# Side chains at the interface of a DUF433 minibinder

A tryptophan juts from one helix of the target, a DUF433 domain-containing protein from the Terrabacteria group. The site around it includes an acidic patch and an arginine-rich helix, and a 94-residue minibinder reaches across all three. Every structure and binding outcome here is computed, and none is measured in an experiment.

Target sequence: MQVEDHFNFLRPDDIRLQGSRIGIETILYEYLFRARTPEEIANYTSLTLEQVYATILYYLHNKEAVGQYITEGLEWGEKMREEQRRNPSTVHKKIRKLRAERDARRKADANPVSL

Starting binder: MSLKGKSKKELLKELIKALKEIAGGIVPKPFIEDLEEMVKDEPEKVIELIDDIKEEIEKYIKILKKAPSTALPRISREDKKEAIEYLKAIKEAL

Co-folded model of the target and the binder:
């Protein structure tokens, strides 16, 4: 059995475990960036330990291509999160205003003698 | 699963649950935390902002549609599609 037999190669940037909706990026994120053990990953994903190790082996044999595709996606996500952090939405600003108004009312209620 | 008959407060709680599922990808964690806190403490005040919240949901739907799957590694590709449909349903029920 070839290691590639564990995967469904839908597109160059869409490689999933055979018989599963789980993409290799889910497994590799946990392994490479969260330092999870293969056993922990198998438990989280309900995959077999063999499927998890096959994914790691495939990555190690294809580090440049798979590494690039994983990194590009994570960078896209971080860029998007950073843009929203720098420029909070109108609704987020309004909710923060409601929070500040709540806090002011609670402070006033804690000091009723000054009424 | 069913949104039928839910109050606006209950729909906002469903929204928060849906946003937490995609938070690691595109939704700022501070927004989810502030929204959750205010829905708990002063839901009537948050309900006054429903039109703004609907616009924000539509923004997240558009971002989710554009995101490469590798931008959301903690969400399966099928769960991404389900999240989009659930966000649409919440937006329409609000």
């Amino acid at each position: 059995m070839q290691v590639e037999d564990h995967f469904n190669f839908l597109r160059p940037d869409d490689i999933r475990l055979q018989g599963s909706r789980i993409g290799i990026e889910t497994i590799l994120y946990e392994y490479l960036f969260r330092a999870r053990t293969p056993e922990e990953i198998a438990n989280y994903t309900s995959l077999t330990l063999e499927q998890v190790y096959a994914t790691i082996l495939y990555y190690l044999h294809n580090k440049e291509a798979v590494g690039q595709y994983i990194t590009e996606g994570l960078e896209w996500g971080e860029k998007m999160r950073e843009e929203q952090r720098r420029n909070p939405s109108t609704v987020h600003k309004k909710i923060r205003k409601l929070r500040a108004e709540r806090d002011a009312r609670r402070k006033a209620d804690a000091n009723p003698v000054s009424l | 699963m069913s949104l039928k008959g839910k109050s606006k407060k209950e729909l906002l709680k469903e929204l928060i649950k849906a946003l937490k599922e995609i938070a690691g990808g595109i939704v700022p964690k501070p927004f989810i935390e502030d929204l959750e806190e205010m829905v708990k403490d002063e839901p009537e005040k948050v309900i006054e902002l429903i039109d703004d919240i609907k616009e924000e949901i539509e923004k997240y739907i558009k971002i989710l549609k554009k995101a490469p799957s590798t931008a959301l590694p903690r969400i399966s590709r099928e769960d991404k599609k389900e999240a989009i449909e659930y966000l649409k349903a919440i937006k329409e029920a609000l």

Each mutant is made from the working design, the best binder so far, and compared with it. The starting binder holds that role first.

## Gly25 to Ile and Pro30 to Asp

The binder's Gly25 hydrogen-bonds through its backbone to target Arg81, while Pro30 grazes target His92 and Arg96. Is this mutant predicted to be affinity-enhancing, affinity-reducing or neutral?

Prediction: Neutral, so the working design stays. Ile25 keeps the backbone bond and Asp30 forms a salt bridge with target Arg96. Binder Asp34 loses its hydrogen bond to target His92, which may cancel the gain.

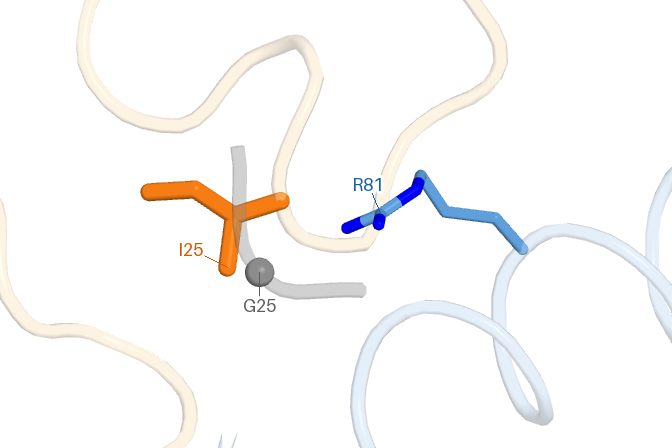
Gly25 to Ile beside target Arg81, with the old residue gray, the new one orange and target residues blue. These views use one predicted model apiece and draw its polar contacts as dashes; some don't hold up in repeat predictions, and the text doesn't count them.

## Glu37 to Asn and Asp79 to Gly

Glu37 forms salt bridges with target Arg99 and Arg102, and Asp79 with target Arg21. Would these changes strengthen the modelled grip?

Prediction: No, binding stays roughly where it was. Asn37 still touches both arginines, while Gly79 makes no lasting contact. These salt bridges appear dispensable.

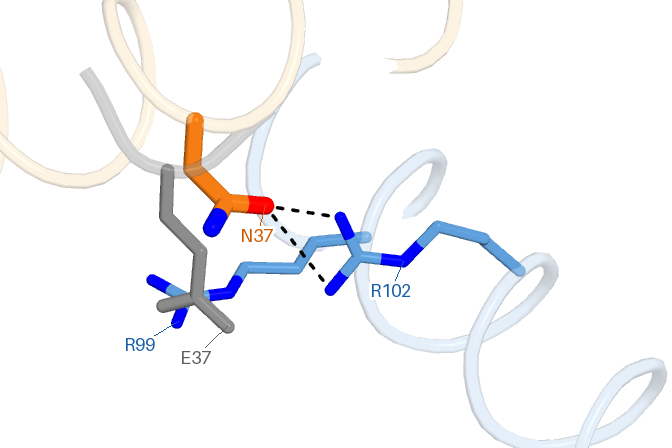
Glu37 to Asn beside target Arg99 and Arg102.

## Gly25 to Val and Ala71 to Ser

Gly25 bonds to target Arg81, and Ala71 rests against target Gly73 and Trp76. Can this mutant be expected to out-bind the working design?

Prediction: No, it ties. Val25 only brushes the target, and Ser71 keeps alanine's contacts, probably because it is similarly small.

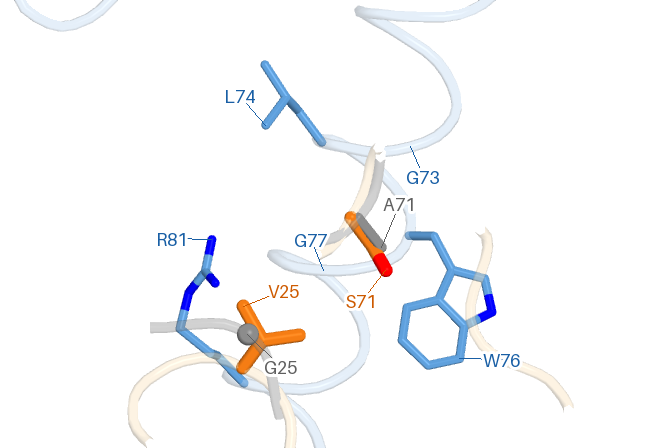
Ala71 to Ser and Gly25 to Val near target Gly73, Trp76 and Arg81.

## Glu56 to Trp and Thr70 to Asn

Glu56 hydrogen-bonds to target Ser89 and touches Val91. Thr70 lies against target Glu25 and Tyr69, bonding to the tyrosine's backbone. Do these changes compromise predicted recognition?

Prediction: No, recognition improves, and this mutant becomes the working design. Trp56 keeps only the Val91 contact. Asn70 retains threonine's partners and adds a backbone-to-backbone hydrogen bond with target Asp13, which binder Pro68 and Ser69 now also reach. A better-anchored loop is a plausible cause, though the two changes are not tested separately.

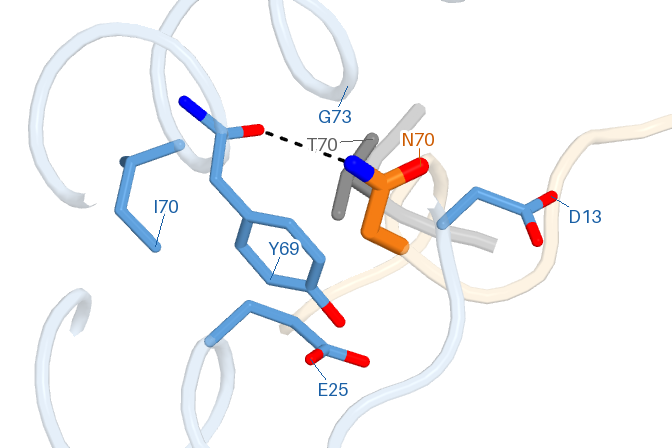
Thr70 to Asn among target Asp13, Glu25 and Tyr69.

## Asp34 to Pro and Ile63 to Val

Asp34 bonds to target His92 and pairs with Arg99, while Ile63 skims target Trp76. Should predicted affinity be classed as enhanced, reduced or unchanged?

Prediction: Unchanged. Pro34 leans on target Arg99, Val63 meets target Met80, and the backbone of binder Pro30 picks up His92, perhaps making up for the lost aspartate.

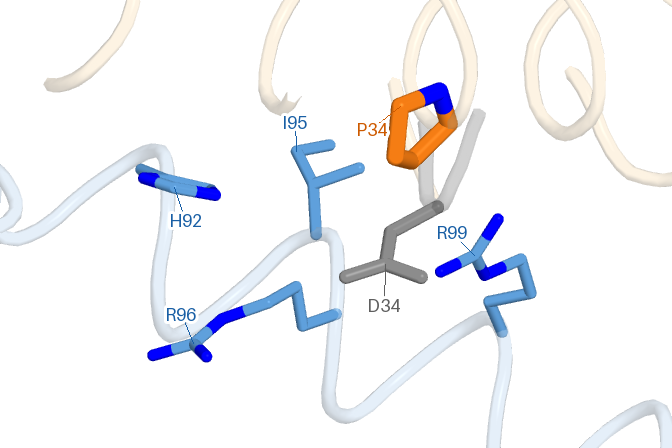
Asp34 to Pro near target His92 and Arg99.

## Phe31 to Ser and Leu49 to Arg

Phe31 sits against target Val91 and His92, and Leu49 against target Lys94, Ile95 and Leu98. Would the pair of changes tighten the computed hold?

Prediction: No, it weakens the hold. Ser31 keeps only His92 and Arg49 only Leu98. Polar side chains probably cover this greasy face of the target helix poorly, and arginine brings positive charge to a region already rich in it.

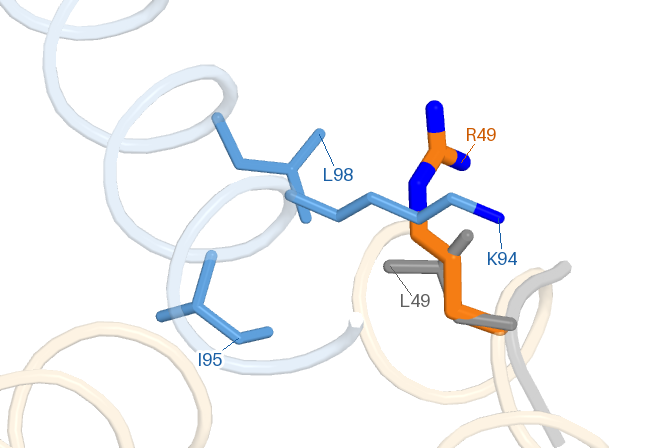
Leu49 to Arg beside target Lys94, Ile95 and Leu98.

## Lys45 to Ala and Asn70 to Leu

Lys45 touches target Leu98 near the like-charged Arg105. Asn70 bonds to the backbones of target Asp13 and Tyr69. Can this mutant surpass the working design in predicted binding?

Prediction: No, it falls short. Ala45 still reaches Leu98. Leu70 finds target Ile70 and Gly73 but loses both hydrogen bonds, and its loop neighbours also let go of Asp13. That loosened loop is the likelier cause.

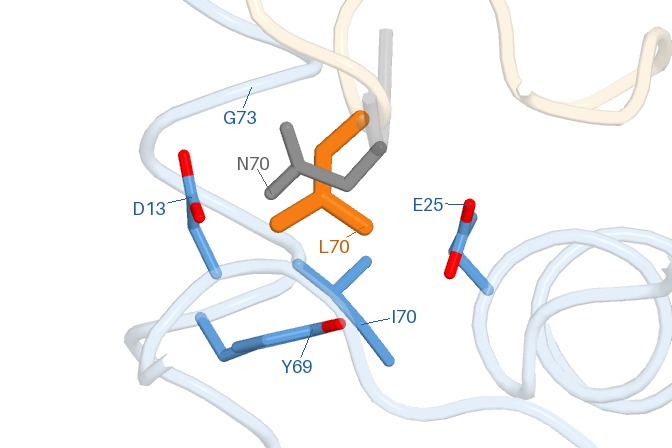
Asn70 to Leu among target Asp13, Tyr69, Ile70 and Gly73.

## Tyr60 to Asp and Ile75 to Leu

Tyr60 has no consistent partner on the target, and Ile75 only grazes target Thr26. Does modelled recognition suffer when they change?

Prediction: No, it improves greatly, and both changes enter the working design. Asp60 hydrogen-bonds to target Gln84, while Leu75 remains at the fringe of Thr26. Elsewhere, binder Leu72 gains a backbone bond with target Gly73, and binder Pro28 and Phe31 reach target Arg81 and Ile95, respectively. A short carboxylate suits the glutamine's amide and may let the binder settle more closely, but either change could contribute.

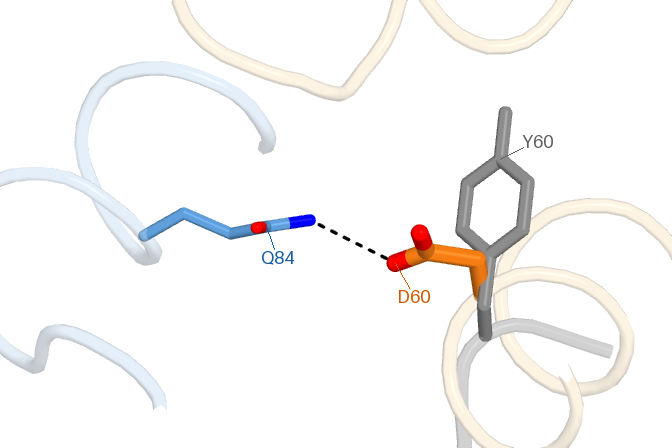
Tyr60 to Asp beside target Gln84.

## Phe31 to Val and Lys45 to Val

Phe31 now covers target Val91, His92 and Ile95, and Lys45 touches target Leu98. Is the mutant expected to be affinity-enhancing, affinity-reducing or neutral?

Prediction: Neutral. Val31 keeps only His92, and Val45 keeps Leu98. Binder Met38 takes up contact with target Ile95, possibly compensating for the missing ring.

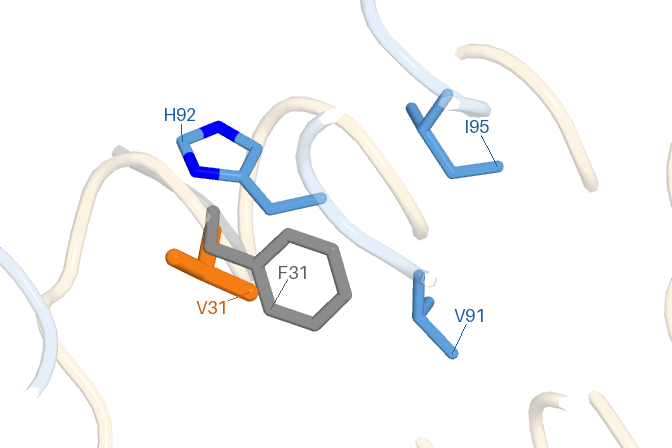
Phe31 to Val beside target Val91, His92 and Ile95.

## Pro28 to Lys and Glu78 to Asp

Pro28 nestles among target Arg81, Gln84 and Arg85, while Glu78 pairs with target Arg21. Would these changes strengthen the predicted grip?

Prediction: No, they weaken it sharply. Asp78 preserves the salt bridge, but Lys28 touches only Arg85, and binder Asp60 loses its bond to Gln84. A flexible, positive side chain is probably a poor substitute for compact proline between two arginines.

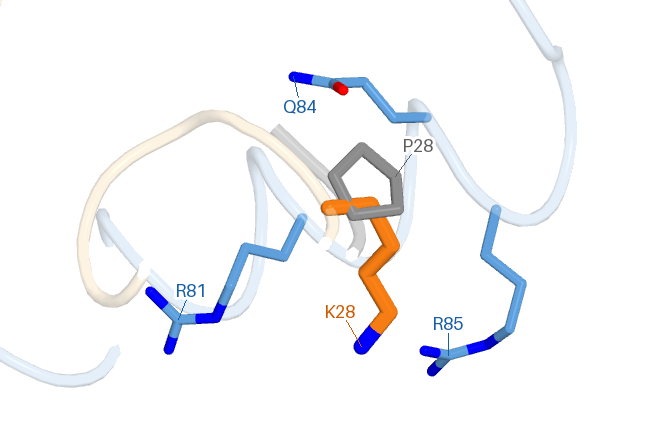
Pro28 to Lys among target Arg81, Gln84 and Arg85.

## Met38 to Ile and Trp56 to Glu

Met38 lies along target Leu98, Arg99 and Arg102, and Trp56 rests on target Val91. Can this mutant be expected to bind more tightly than the working design?

Prediction: No, it ties. Ile38 keeps the same partners, and Glu56 holds Val91 while hydrogen-bonding to target Ser89 and His92. Tryptophan seems unnecessary here, which hints that Asn70 mattered more when the two arrived together.

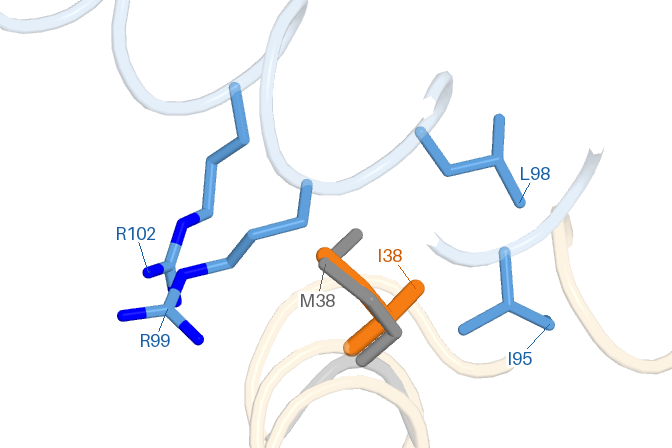
Met38 to Ile beside target Leu98, Arg99 and Arg102.

## Glu37 to Phe and Lys81 to Ile

Glu37 pairs with target Arg99 and Arg102, and binder Lys81 sits near the like-charged target Arg21. Do the changes compromise computed recognition?

Prediction: No, recognition is essentially unaffected. Phe37 lies against both arginines, and Ile81 makes no stable contact. Packing may stand in for charge pairing at position 37, which also tolerates asparagine.

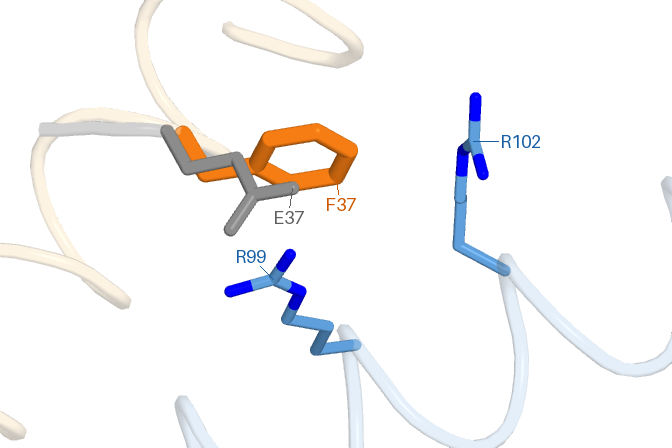
Glu37 to Phe beside target Arg99 and Arg102.

## Ser69 to Tyr and Arg77 to Glu

Binder Ser69 hydrogen-bonds to target Asp13 and Asp14. Arg77 forms salt bridges with target Asp14 and Glu25 and bonds to target Tyr69. Does predicted affinity rise, fall or hold?

Prediction: It falls steeply. The binder's new tyrosine keeps the backbone bond to Asp13 and touches target Arg11 and Asp14, but no longer hydrogen-bonds to the latter. Glu77 loses all its partners. Repulsion from the acidic patch is a likely reason, though the bulky tyrosine may share the blame.

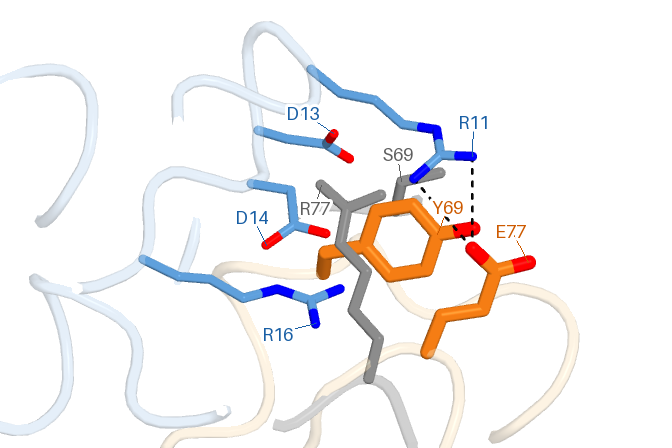
Arg77 to Glu and Ser69 to Tyr near target Arg11, Asp13, Asp14 and Arg16, with the old binder laid onto the new pose.

## Ile26 to Glu and Asn70 to Thr

Ile26 presses against target Trp76 and Met80, and its backbone bonds to Gln84. Asn70 ties its loop to target Asp13. Would this mutant have a stronger modelled grip?

Prediction: No, the grip is far weaker. Glu26 trades isoleucine's partners for a salt bridge with target Arg34, and binder Gly25 and Pro28 lose contacts too. Thr70 gives up Asp13. Disturbing a hydrophobic contact and a loop anchor together probably explains the size of the loss.

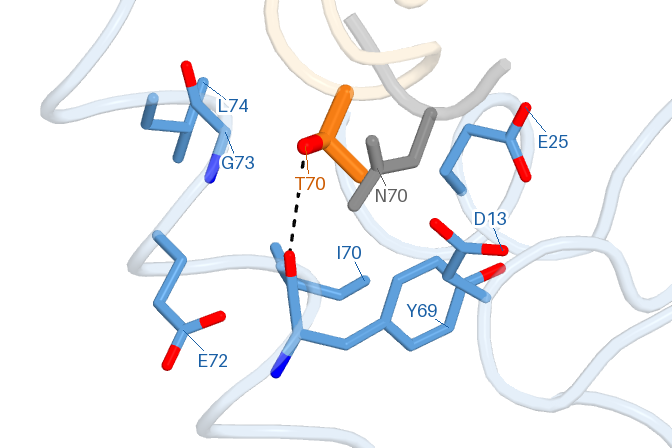
Asn70 to Thr among target Asp13, Glu25, Tyr69 and Gly73.

## Phe31 to Ile and Lys45 to Thr

Phe31 spans target Val91, His92 and Ile95, while Lys45 meets target Leu98. Can the mutant beat the working design in computed binding?

Prediction: No, the two are level. Ile31 touches only His92, and Thr45 keeps Leu98. As with valine, a smaller hydrophobic side chain seems adequate at position 31.

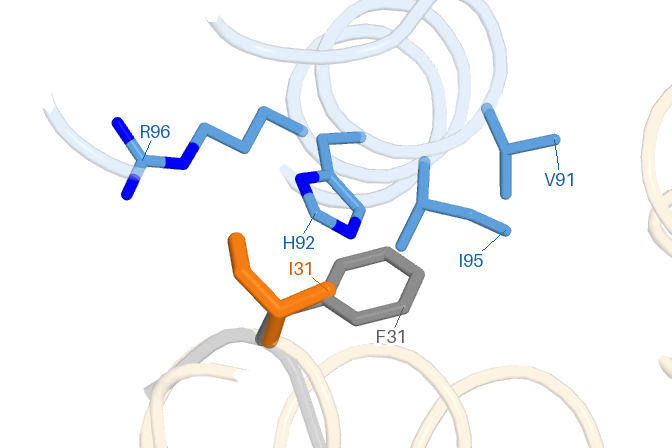
Phe31 to Ile beside target Val91, His92 and Ile95.

## Phe31 to Ser and Asp60 to Asn

Phe31 covers the same three target residues, and Asp60 hydrogen-bonds to target Gln84. Do these changes impair predicted recognition?

Prediction: Yes, recognition is impaired. Ser31 hydrogen-bonds to target His92, and Asn60 still bonds to Gln84. Both Ser31 mutants fare worse while those with valine or isoleucine tie, suggesting that hydrophobic character matters here. The lost charge at position 60 could also count.

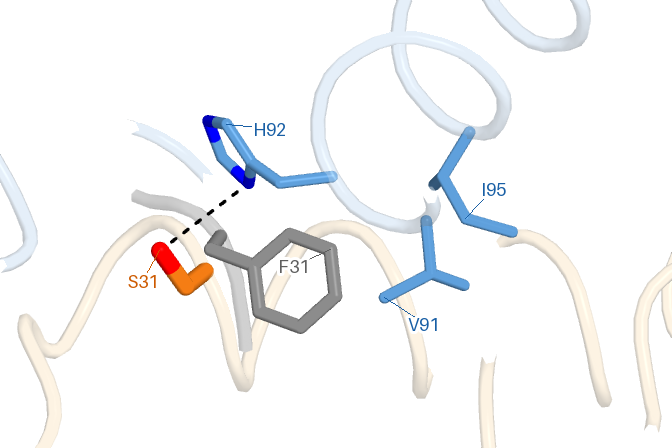
Phe31 to Ser beside target Val91, His92 and Ile95.

## Glu37 to Pro and Leu72 to Phe

Glu37 pairs with target Arg99 and Arg102. Leu72 rests on target Trp76 and shares a backbone bond with target Gly73. Is the expected effect affinity-enhancing, affinity-reducing or neutral?

Prediction: Affinity-reducing. Pro37 touches only Arg99, while Phe72 loses the backbone bond and scarcely reaches Trp76. Other mutants shed Glu37's charge without harm, so proline straining the helix or phenylalanine fitting poorly in the loop is more plausible.

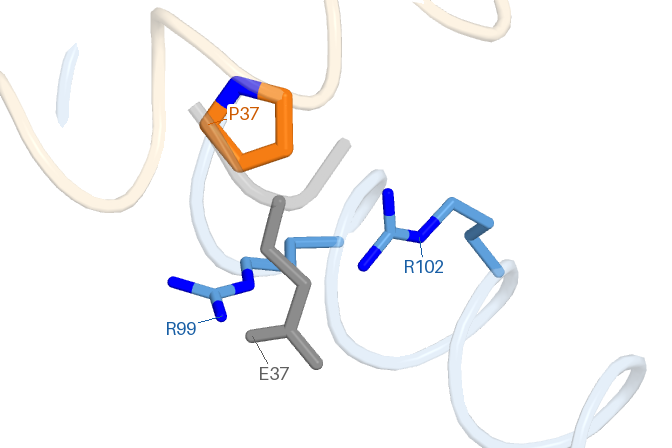
Glu37 to Pro beside target Arg99 and Arg102.

## Asn70 to Thr and Pro73 to Phe

Asn70 bonds to target Asp13 and Tyr69, and Pro73 tucks against target Glu25, Tyr29 and Leu74. Would the changes firm up the predicted hold?

Prediction: No, they weaken it greatly. Thr70 stays against the target but makes neither hydrogen bond, and Phe73 finds no lasting contact. Binder Ile26 and Asp60 also lose partners, suggesting that a poorly seated loop disturbs the wider interface.

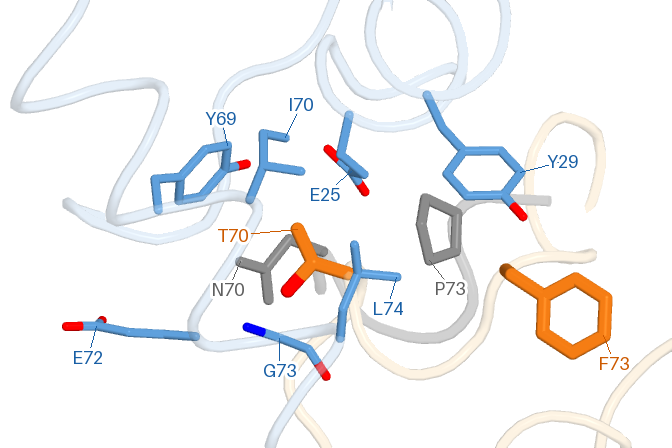
Asn70 to Thr and Pro73 to Phe near target Glu25, Tyr29, Tyr69 and Leu74.

## Leu72 to Glu and Arg74 to Tyr

Leu72 contacts target Gly73 and Trp76. Arg74 lies on target Tyr29, close to the like-charged Arg34. Can this mutant be expected to out-bind the working design?

Prediction: No, it falls short. Glu72 keeps the backbone bond and pairs with target Arg81 but leaves Trp76, while Tyr74 has no regular partner. The lost packing apparently outweighs the better charge match.

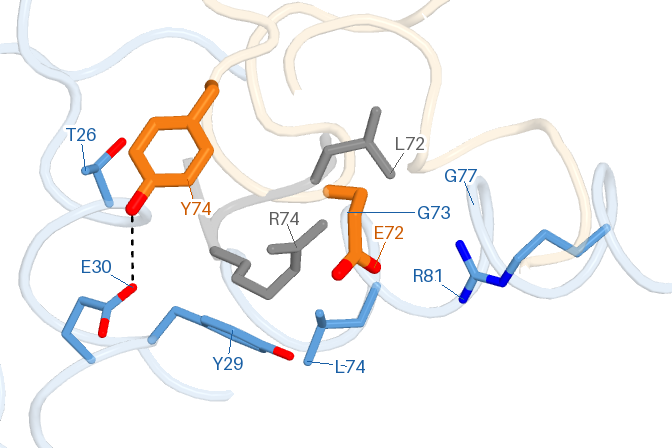
Leu72 to Glu and Arg74 to Tyr near target Tyr29, Gly73 and Arg81.

## Which design ranks highest?

The best design carries Glu56 to Trp, Thr70 to Asn, Tyr60 to Asp and Ile75 to Leu, and its predicted binding is far better than the starting binder's.

Final sequence: MSLKGKSKKELLKELIKALKEIAGGIVPKPFIEDLEEMVKDEPEKVIELIDDIKEWIEKDIKILKKAPSNALPRLSREDKKEAIEYLKAIKEAL

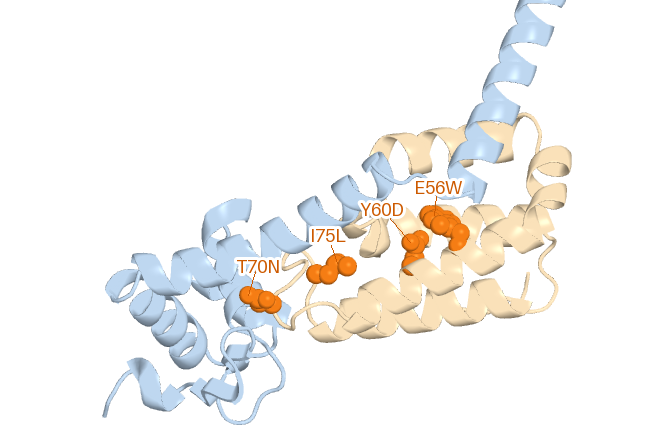
The whole final complex, with the target pale blue, the binder pale orange and side chains that differ from the start as orange spheres.

## What does this target want from a binder?

Because the changes come in pairs, single-position preferences are inferences. The predictions favor a closely fitted binder loop, with Ser69 and Asn70 hydrogen-bonding around target Asp13, Leu72 on target Trp76 and compact Pro73 against target Tyr29. Just beyond it, they favor positive Arg77 facing target Asp14 and Glu25.

At the middle of the site, they favor hydrophobic Ile26 on target Trp76 and Met80, Pro28 between target Arg81 and Arg85, and a short hydrogen-bond acceptor, Asp60, at target Gln84. Along the target helix from Val91 to Leu98, they favor hydrophobic side chains at binder positions 31 and 49. Binder positions 25, 34, 37, 45 and 56 appear more forgiving.

The predictions disfavor charges in place of Ile26, Pro28, Leu49 or Leu72, an acid at 77, serine at 31 and replacement of Asn70. Aromatic rings at loop positions 69 and 72 to 74, and proline at 37, appear only in mutants predicted to bind less well. A new salt bridge is not expected to repay lost packing around target Trp76.